The binder covered a surface made of helices, strands and loops on UPF0250 protein BU488 from Buchnera aphidicola subsp. Acyrthosiphon pisum, a patch mixing hydrophobic, polar and charged side chains. All structures here were modelled, so every effect on binding should be read as a prediction rather than a measurement.

Target sequence: MKTKLREMLRFPCFFTYKIIGLAQPELIDQIIKVIQIQIPGDYTPQVKSSNRGNYLSVSITICAKNFEQIECLYHEISKINIVRMVL

Starting minibinder, 83 residues: PSFEERRNQVLKEQYEIKKKMEEEVAKMKDEAKKRVGNIYIHIVEWVIEGAKKITDDDALEIAEENLADLYEMLEKLEEANRQ

Modelled complex:
Amino acid sequence: MKTKLREMLRFPCFFTYKIIGLAQPELIDQIIKVIQIQIPGDYTPQVKSSNRGNYLSVSITICAKNFEQIECLYHEISKINIVRMVL
Amino acid sequence: PSFEERRNQVLKEQYEIKKKMEEEVAKMKDEAKKRVGNIYIHIVEWVIEGAKKITDDDALEIAEENLADLYEMLEKLEEANRQ
């Protein structure tokens, strides 16, 4: 990883993930659990359902101290079985 | 259009965005600006990998909404970093 990742943005900054997963009751809790391990805090995710109801889109804003946190969370959230896409 | 055609169109658009960003970064002389550009390229690479995992129209429609929001957010972050 080049040093450019540490200087991408002025940190700390707010970054919003948009996560698509299967519409199952544990989705939001699993996402928040992963985020809490790296960045403890009070999170109020915004959630919307897909048109046919098979998926949820979960929007969570974090305060990232560097790009390494953003990249780490991208990979950790992507490991959740029922998550399909992380932005 | 079929689901595959629609997903392939989304992927094509993301590859075009990536190519345009790579061309812009290649022209930059300022190392700090090049670093920001390369980070945005990495984010587009994440979008491409995620779009490949989308398996039906229901997921694709909500993914397209998320992509629009993502690029709006990136534009705002870029504006905040111009000094």
């Amino acid at each position: 990883m080049k040093t450019k990742l540490r200087e991408m943005l002025r940190f700390p900054c707010f970054f919003t993930y948009k996560i698509i997963g299967l519409a199952q009751p544990e989705l939001i809790d699993q996402i928040i659990k992963v985020i809490q391990i790296q960045i403890p805090g009070d999170y109020t995710p915004q959630v919307k359902s897909s048109n046919r109801g098979n998926y949820l889109s979960v929007s969570i804003t974090i305060c990232a101290k560097n790009f390494e946190q953003i990249e780490c969370l991208y990979h950790e959230i992507s490991k959740i079985n029922i998550v399909r896409m992380v932005l | 259009p079929s689901f595959e055609e629609r997903r392939n169109q989304v992927l094509k658009e993301q590859y075009e965005i990536k190519k345009k960003m790579e061309e812009e970064v290649a022209k930059m002389k300022d190392e700090a600006k090049k670093r920001v550009g390369n980070i945005y390229i990495h984010i587009v690479e994440w979008v491409i990998e995620g779009a490949k995992k989308i398996t039906d129209d229901d997921a694709l429609e909500i993914a397209e909404e998320n992509l629009a929001d993502l690029y709006e957010m990136l534009e705002k972050l870029e504006e905040a970093n111009r000094q």

Each variant was built on and compared with the template, the best design up to that point. Swaps always name binder residues, and the partners they touch belong to the target.

The first variant was p.Ala51Val/p.Ala63Ile/p.Asn66Glu/p.Leu67Trp. In binder helix 3, Ala63 grazed target Met85 and Asn66 rested on Leu87; Ala51 and Leu67 had no steady partner. Predicted affinity decreased. Val51 and Ile63 met Met85, and Glu66 formed salt bridges with Lys18 and Lys48, but the binder shifted, perhaps to accommodate the added bulk.

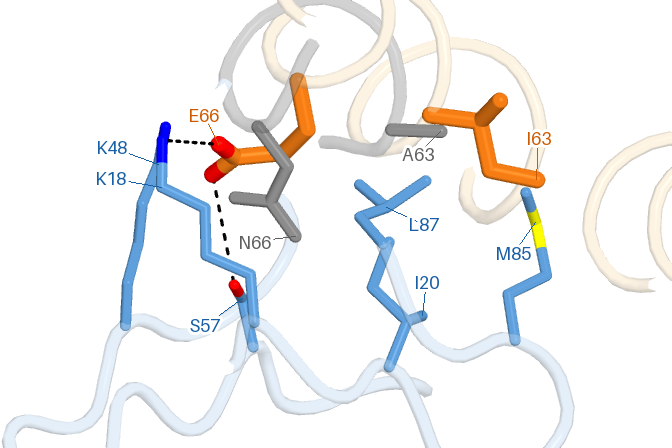
Swaps p.Asn66Glu/p.Ala63Ile near target Lys18, Lys48, Met85 and Leu87, with old side chains gray, new ones orange and target residues blue. These views use one predicted model apiece and draw its polar contacts as dashes; some don't hold up in repeat predictions, and the text doesn't count them.

Next came p.Tyr40Leu/p.His42Ala/p.Val47Ile/p.Ile62Gln. Binder Tyr40 lay against target Met8 and Leu9, Val47 against Leu87, and Ile62 against Ile20 and Ser50, while His42 lacked a lasting contact. The result was a decrease in predicted affinity. The binder moved, Leu40 missed Leu9, and Gln62 hydrogen-bonded to Lys48. Less hydrophobic cover at 40, or a polar amide beside target Ile20, may have been responsible.

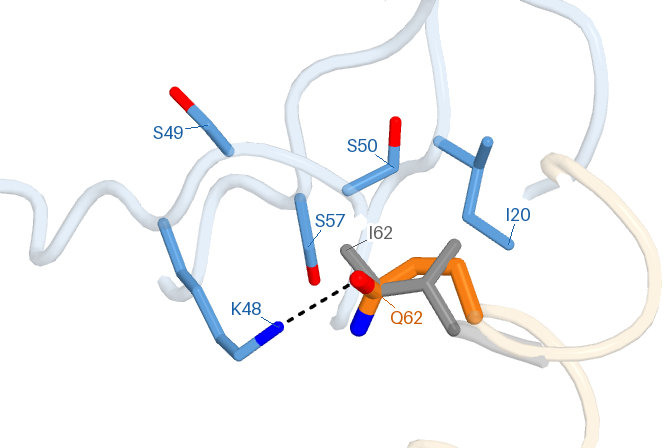
Swap p.Ile62Gln beside target Ile20, Lys48, Ser50 and Ser57.

In p.Val47Asn/p.Gly50Thr/p.Ala59Leu/p.Lys76Glu, the outgoing Val47 had touched target Leu87, Gly50 had brushed Arg84 and Met85, Ala59 had met Tyr55, and Lys76 had no regular partner. Predicted affinity increased greatly, and this became the template. Thr50 hydrogen-bonded to the Arg84 backbone and contacted Met85, while Leu59 spanned Tyr55, Arg84 and Met85. Glu76 formed a salt bridge with Lys4 and a hydrogen bond to the Leu5 backbone; Asn47 made only glancing contact. Better filling and charge pairing probably helped, though no swap could take sole credit.

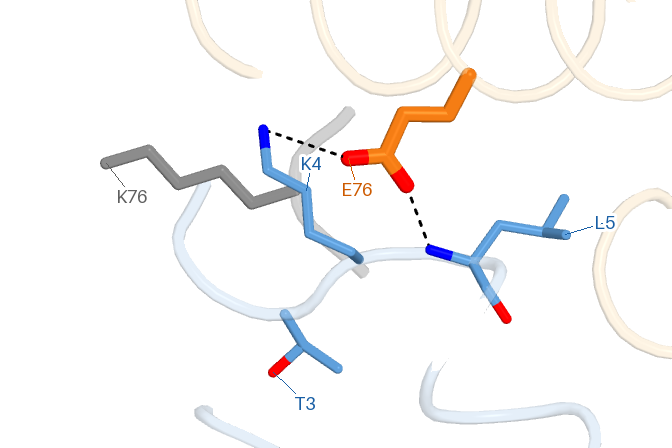
Swap p.Lys76Glu near target Thr3, Lys4 and Leu5, with the old binder laid onto the new pose.

The single swap p.Asn47Ile replaced a helix 2 residue that skimmed target Met85, Val86 and Leu87. Predicted affinity held about level, and the template stayed. Ile47 settled against Leu87, but hydrophobic contact there apparently offered no net advantage.

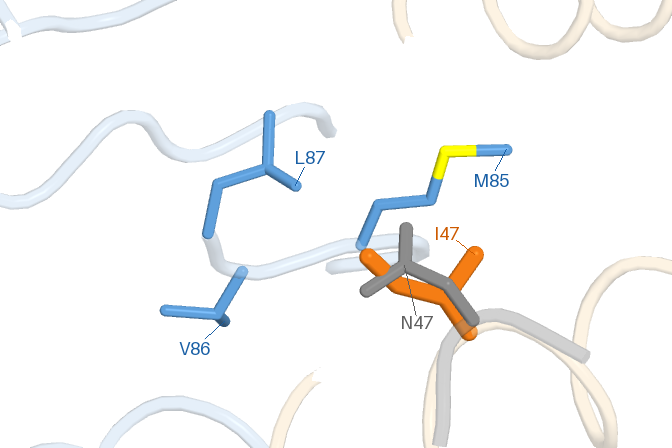
Swap p.Asn47Ile beside target Met85, Val86 and Leu87.

Variant p.Val36Ile/p.Ile62Leu altered binder Val36, which touched target Leu5, Met8 and Phe67, and Ile62, which touched Ile20, Ser50 and Tyr55. A slight decrease in predicted affinity followed. Ile36 added Leu9 and Leu62 kept the same partners, so these contacts did not explain the loss.

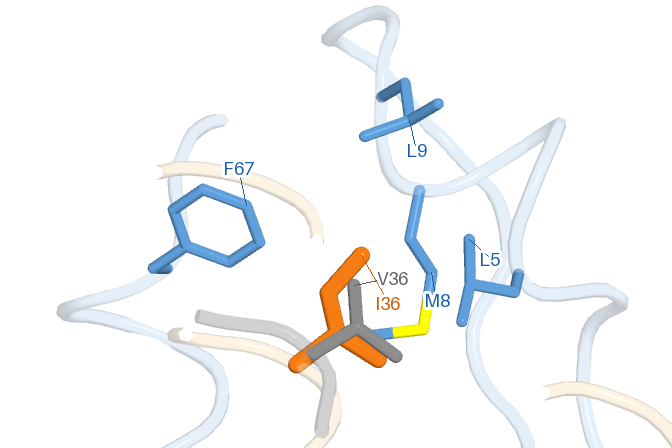
Swap p.Val36Ile among target Leu5, Met8, Leu9 and Phe67.

Before p.Ile43Gln/p.Asp58Gln, binder Ile43 sat against target Tyr74 and Leu87, and Asp58 hydrogen-bonded along the target from Ser50 to Asn54. Predicted affinity decreased. Gln43 lost Leu87, and Gln58 retained the Ser50 bond but not those to the loop. Placing a polar group between hydrophobic neighbours at 43 was a plausible cost, although this variant did not separate the swaps.

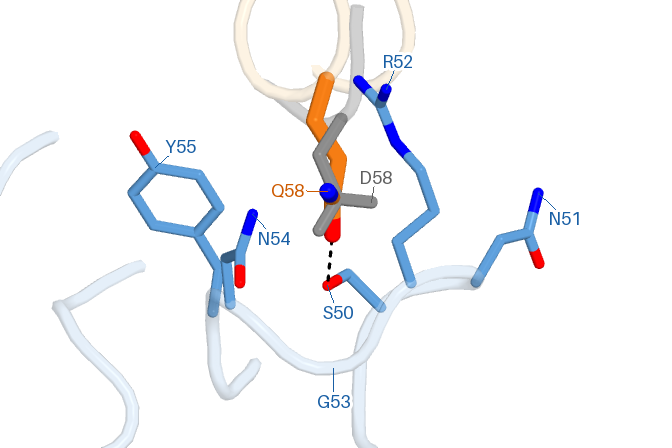
Swap p.Asp58Gln beside the target stretch from Ser50 to Tyr55.

Variant p.Ile39Phe/p.Ile62Leu changed binder Ile39, which faced Phe67 and Glu71 on a target helix, and again Ile62, over Ile20, Ser50 and Tyr55. Predicted affinity increased, and both swaps entered the template. Phe39 additionally reached Phe15, Ile70 and Tyr74, whereas Leu62 gained no partners. The broad ring filling an aromatic, hydrophobic patch seemed the likelier cause.

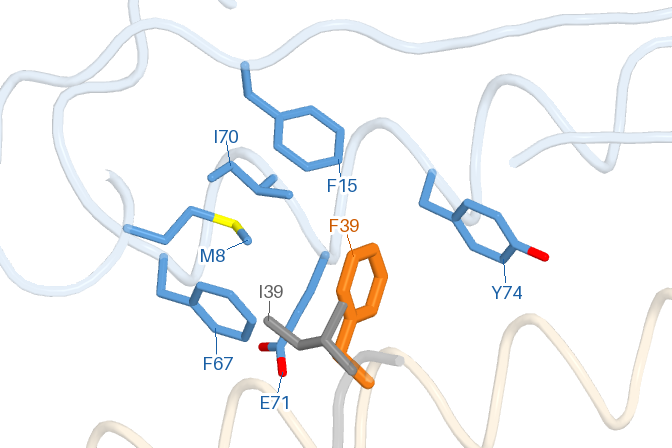
Swap p.Ile39Phe among target Phe15, Phe67, Ile70, Glu71 and Tyr74.

With p.Arg35Trp/p.Ile43Trp/p.Asp56Met/p.Glu72Tyr, the residues replaced were Arg35, salt-bridged to target Glu68 and Glu71; Ile43, against Tyr74 and Leu87; Asp56, hydrogen-bonded to Tyr55; and Glu72, just reaching Lys2. Predicted affinity barely moved, so none was kept. Trp43 extended to Phe15, Tyr17 and Val86, but the salt bridges at 35 and the hydrogen bond at 56 disappeared. Gains and losses may have cancelled.

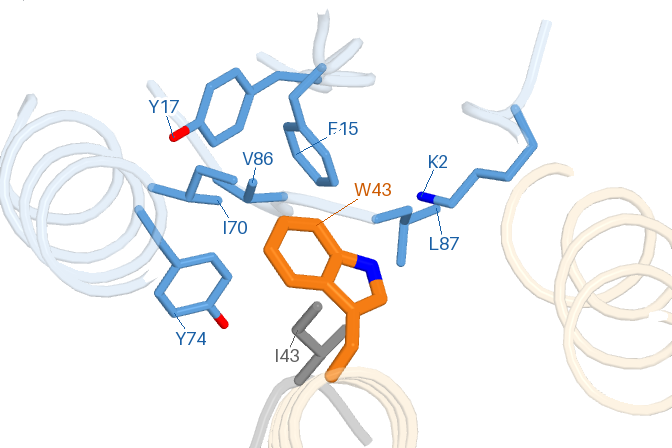
Swap p.Ile43Trp among target Phe15, Tyr17, Tyr74, Val86 and Leu87.

Then p.Trp46Asp replaced a helix 2 tryptophan that leaned on target Ser78. Predicted affinity increased slightly, making this the template. Asp46 hydrogen-bonded to Tyr74, suggesting that a small polar group served this spot better than a large ring with little to lie against.

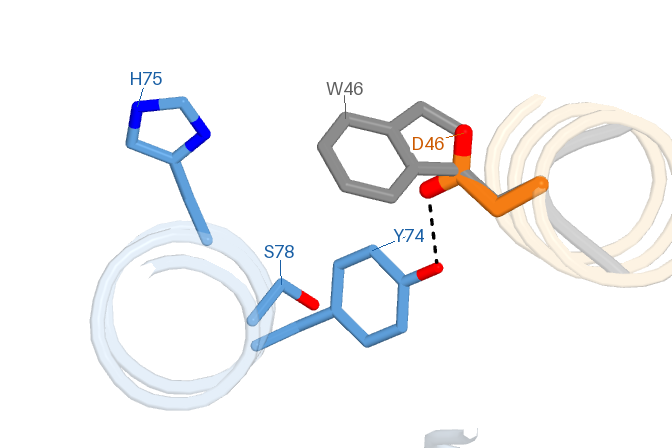
Swap p.Trp46Asp near target Tyr74, His75 and Ser78.

In p.Asn8Glu/p.Asp57Glu, binder Asn8 in helix 1 had no stable target contact, and Asp57 had a salt bridge with target Arg52. Predicted affinity was essentially unchanged, and the template stood. Glu8 remained unengaged, and Glu57 touched Arg52 without the bridge, which therefore seemed to contribute little.

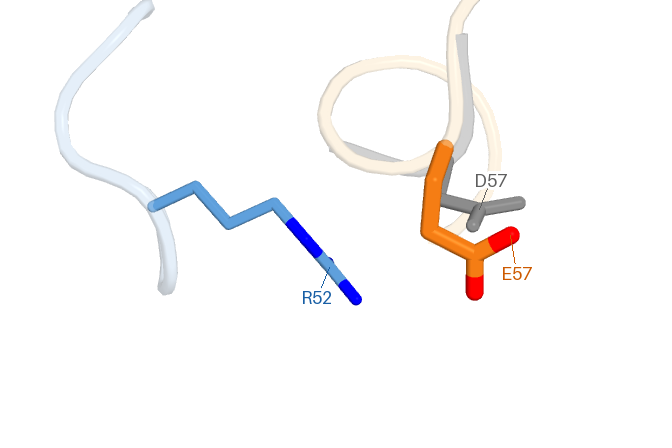
Swap p.Asp57Glu beside target Arg52.

Variant p.Lys33Tyr/p.Phe39Val exchanged binder Lys33, next to target Leu9, and Phe39, in the patch around Phe67. This time predicted affinity decreased. Tyr33 added Leu5, but Val39 lost Phe15, Ile70 and Tyr74. Those were the very partners gained on going from isoleucine to phenylalanine, strengthening the case for a ring at 39.

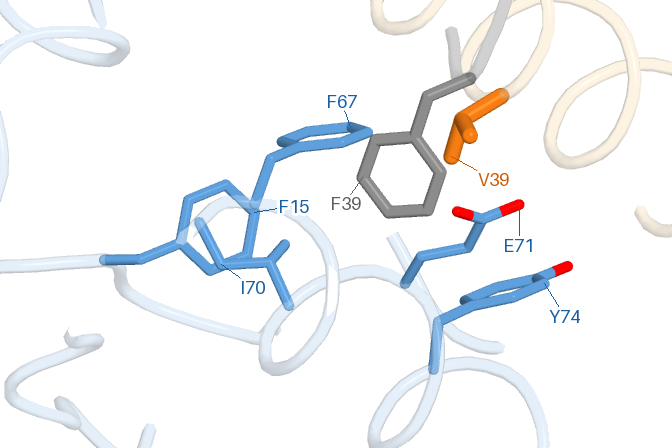
Swap p.Phe39Val among target Phe15, Phe67, Ile70, Glu71 and Tyr74.

Before p.Arg35Tyr/p.Val36Tyr/p.Asn47Tyr/p.Asn66Trp, binder Arg35 paired with target Glu71, Val36 touched Leu5, Met8 and Phe67, Asn47 hydrogen-bonded to the Val86 backbone, and Asn66 to Lys18. Predicted affinity decreased. The rings made extensive contact, with Tyr47 along Met85 to Leu87 and Trp66 reaching Ile19 and Ile20, but the original polar links were lost. Crowding may have outweighed the added surface.

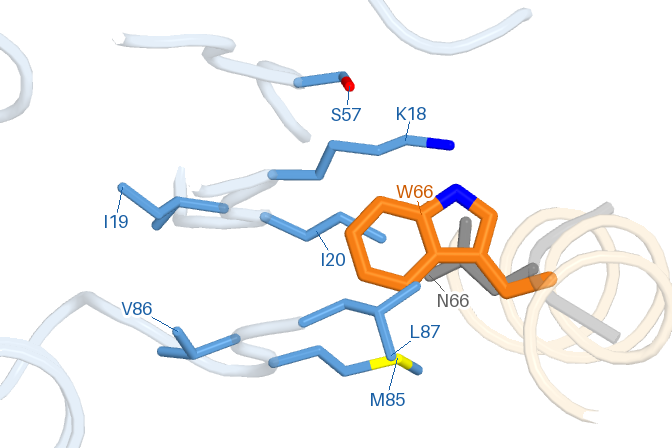
Swap p.Asn66Trp near target Lys18, Ile19, Ile20, Met85 and Leu87.

The pair p.His42Arg/p.Asp57Glu changed binder His42, resting on target Tyr74, and Asp57, bridged to Arg52. Little happened to predicted affinity, and neither swap was retained. Arg42 only grazed Tyr74 and His75, while Glu57 again met Arg52 without a salt bridge. Both positions appeared tolerant.

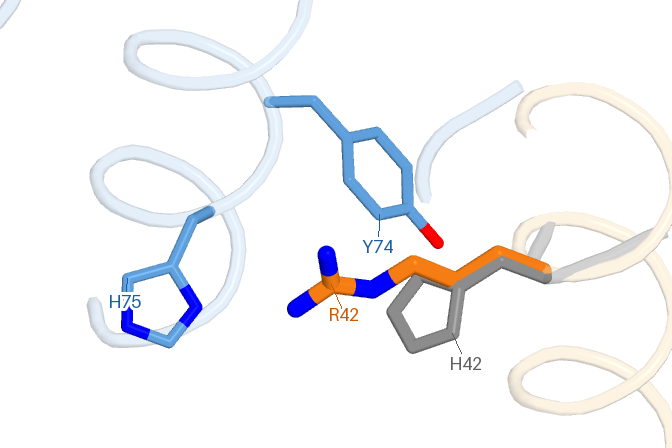
Swap p.His42Arg beside target Tyr74 and His75.

Swap p.Asp58Lys reversed the charge of the helix 3 residue hydrogen-bonded to target Ser50 and the following loop. Predicted affinity stayed about the same, and the template kept aspartate. Lys58 lost those bonds but still lay against Arg52 and Tyr55, while binder Glu65 switched its salt bridge from Lys48 to Arg52. Such hydrogen bonds compete with water and may have yielded little net benefit. That pointed to p.Ile43Gln as the likelier cost in the earlier variant with p.Asp58Gln.

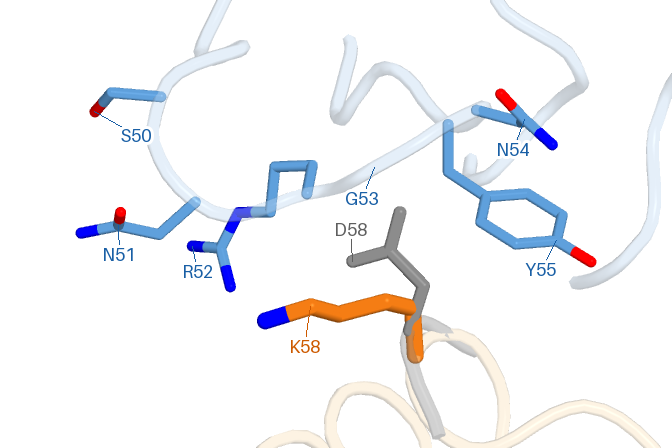
Swap p.Asp58Lys beside the target stretch from Ser50 to Tyr55.

In p.Val36Ile/p.Glu76Ile, binder Val36 had touched target Leu5, Met8 and Phe67, and Glu76 had contacted Lys4 and bonded to the Leu5 backbone. No clear change in predicted affinity resulted, and the template remained. Ile36 again added Leu9, and Ile76 lay against Lys4 and Leu5, so a negative charge at 76 seemed dispensable.

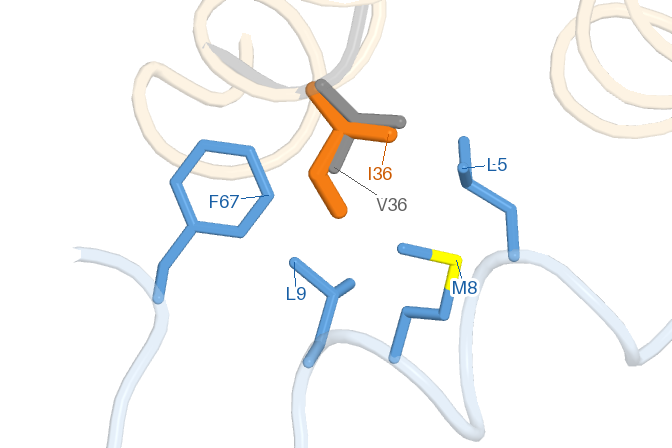
Swap p.Val36Ile near target Leu5, Met8, Leu9 and Phe67.

Swap p.Glu72Gln neutralized a helix 3 residue in faint contact with target Lys2. Predicted affinity was much as before, and the swap was left out. Gln72 sat more fully against Lys2, apparently to little effect.

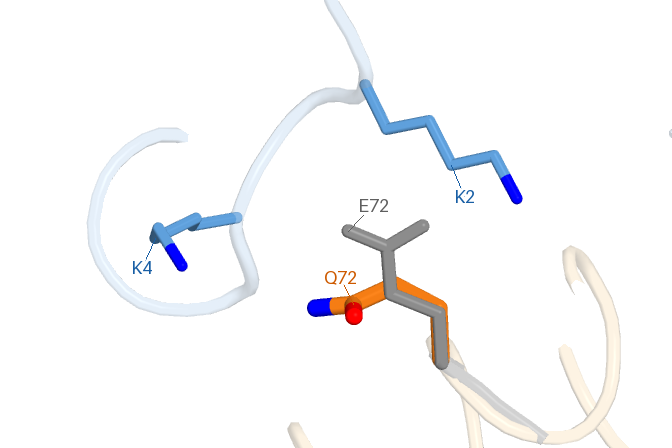
Swap p.Glu72Gln near target Lys2 and Lys4.

Variant p.His42Arg/p.Asn47His/p.Asp57Glu/p.Met73Lys replaced residues touching target Tyr74, the Val86 backbone, Arg52 and Lys2, respectively. It left predicted affinity roughly level and the template in place. His47 traded the backbone bond for contact with Met85 and Leu87, Lys73 reached Leu87, and Arg42 and Glu57 behaved much as earlier. These positions seemed to accept alternative contacts.

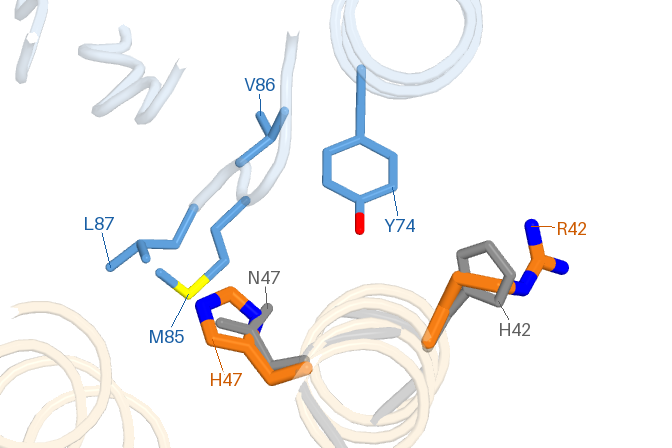
Swaps p.Asn47His/p.His42Arg near target Tyr74, Met85, Val86 and Leu87.

Swap p.Asn66Ser shortened a side chain that hydrogen-bonded to target Lys18 and touched Leu87. Predicted affinity hardly changed, and asparagine stayed. Ser66 kept Leu87 without the Lys18 bond, suggesting that this bond was not essential.

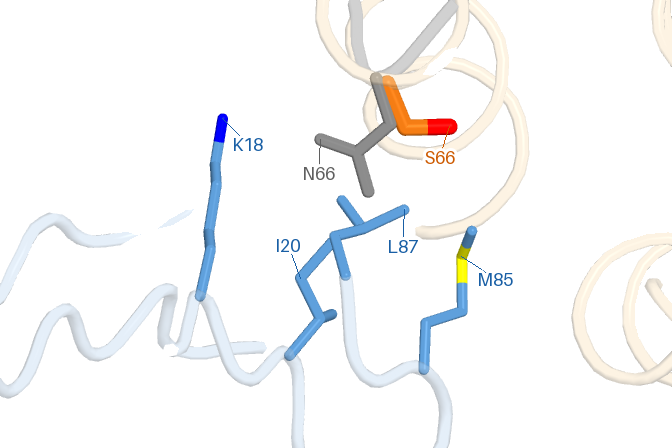
Swap p.Asn66Ser near target Lys18, Ile20, Met85 and Leu87.

The best design overall carried p.Ile39Phe/p.Trp46Asp/p.Val47Asn/p.Gly50Thr/p.Ala59Leu/p.Ile62Leu/p.Lys76Glu. Its predicted affinity was far above that of the start, and its interface was modelled with confidence.

Final sequence: PSFEERRNQVLKEQYEIKKKMEEEVAKMKDEAKKRVGNFYIHIVEDNIETAKKITDDDLLELAEENLADLYEMLEELEEANRQ

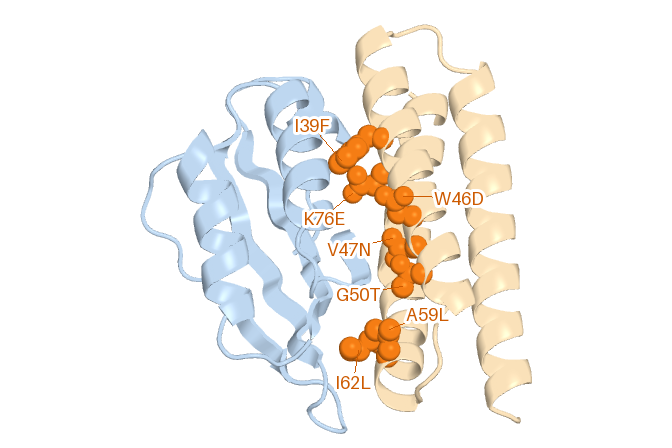
The final complex, with the target pale blue, the binder pale orange and side chains that differ from the start as orange spheres.

For this target, the predictions favored a hydrophobic face on binder helix 2: an aromatic ring at 39 against target Phe15, Phe67, Ile70 and Tyr74, flanked by valine or isoleucine at 36 and a nonpolar residue at 43. They slightly preferred aspartate to tryptophan at 46, beside target Tyr74. The largest predicted gain came with binder Asn47, Thr50, Leu59 and Glu76 together. Since 47 and 76 tolerated replacement, the likeliest contributors were a small hydrogen-bonding residue at 50 and a larger aliphatic one at 59, both reaching the target's last strand. An aliphatic residue at 62 covered target Ile20.

Binder positions 42, 57, 58 and 72 appeared permissive, and 66 accepted either asparagine or serine. The predictions disfavored variants that shrank 39, put glutamine at 43 or 62, or added several bulky groups at once over the target's strands, though each of those changes came with other swaps.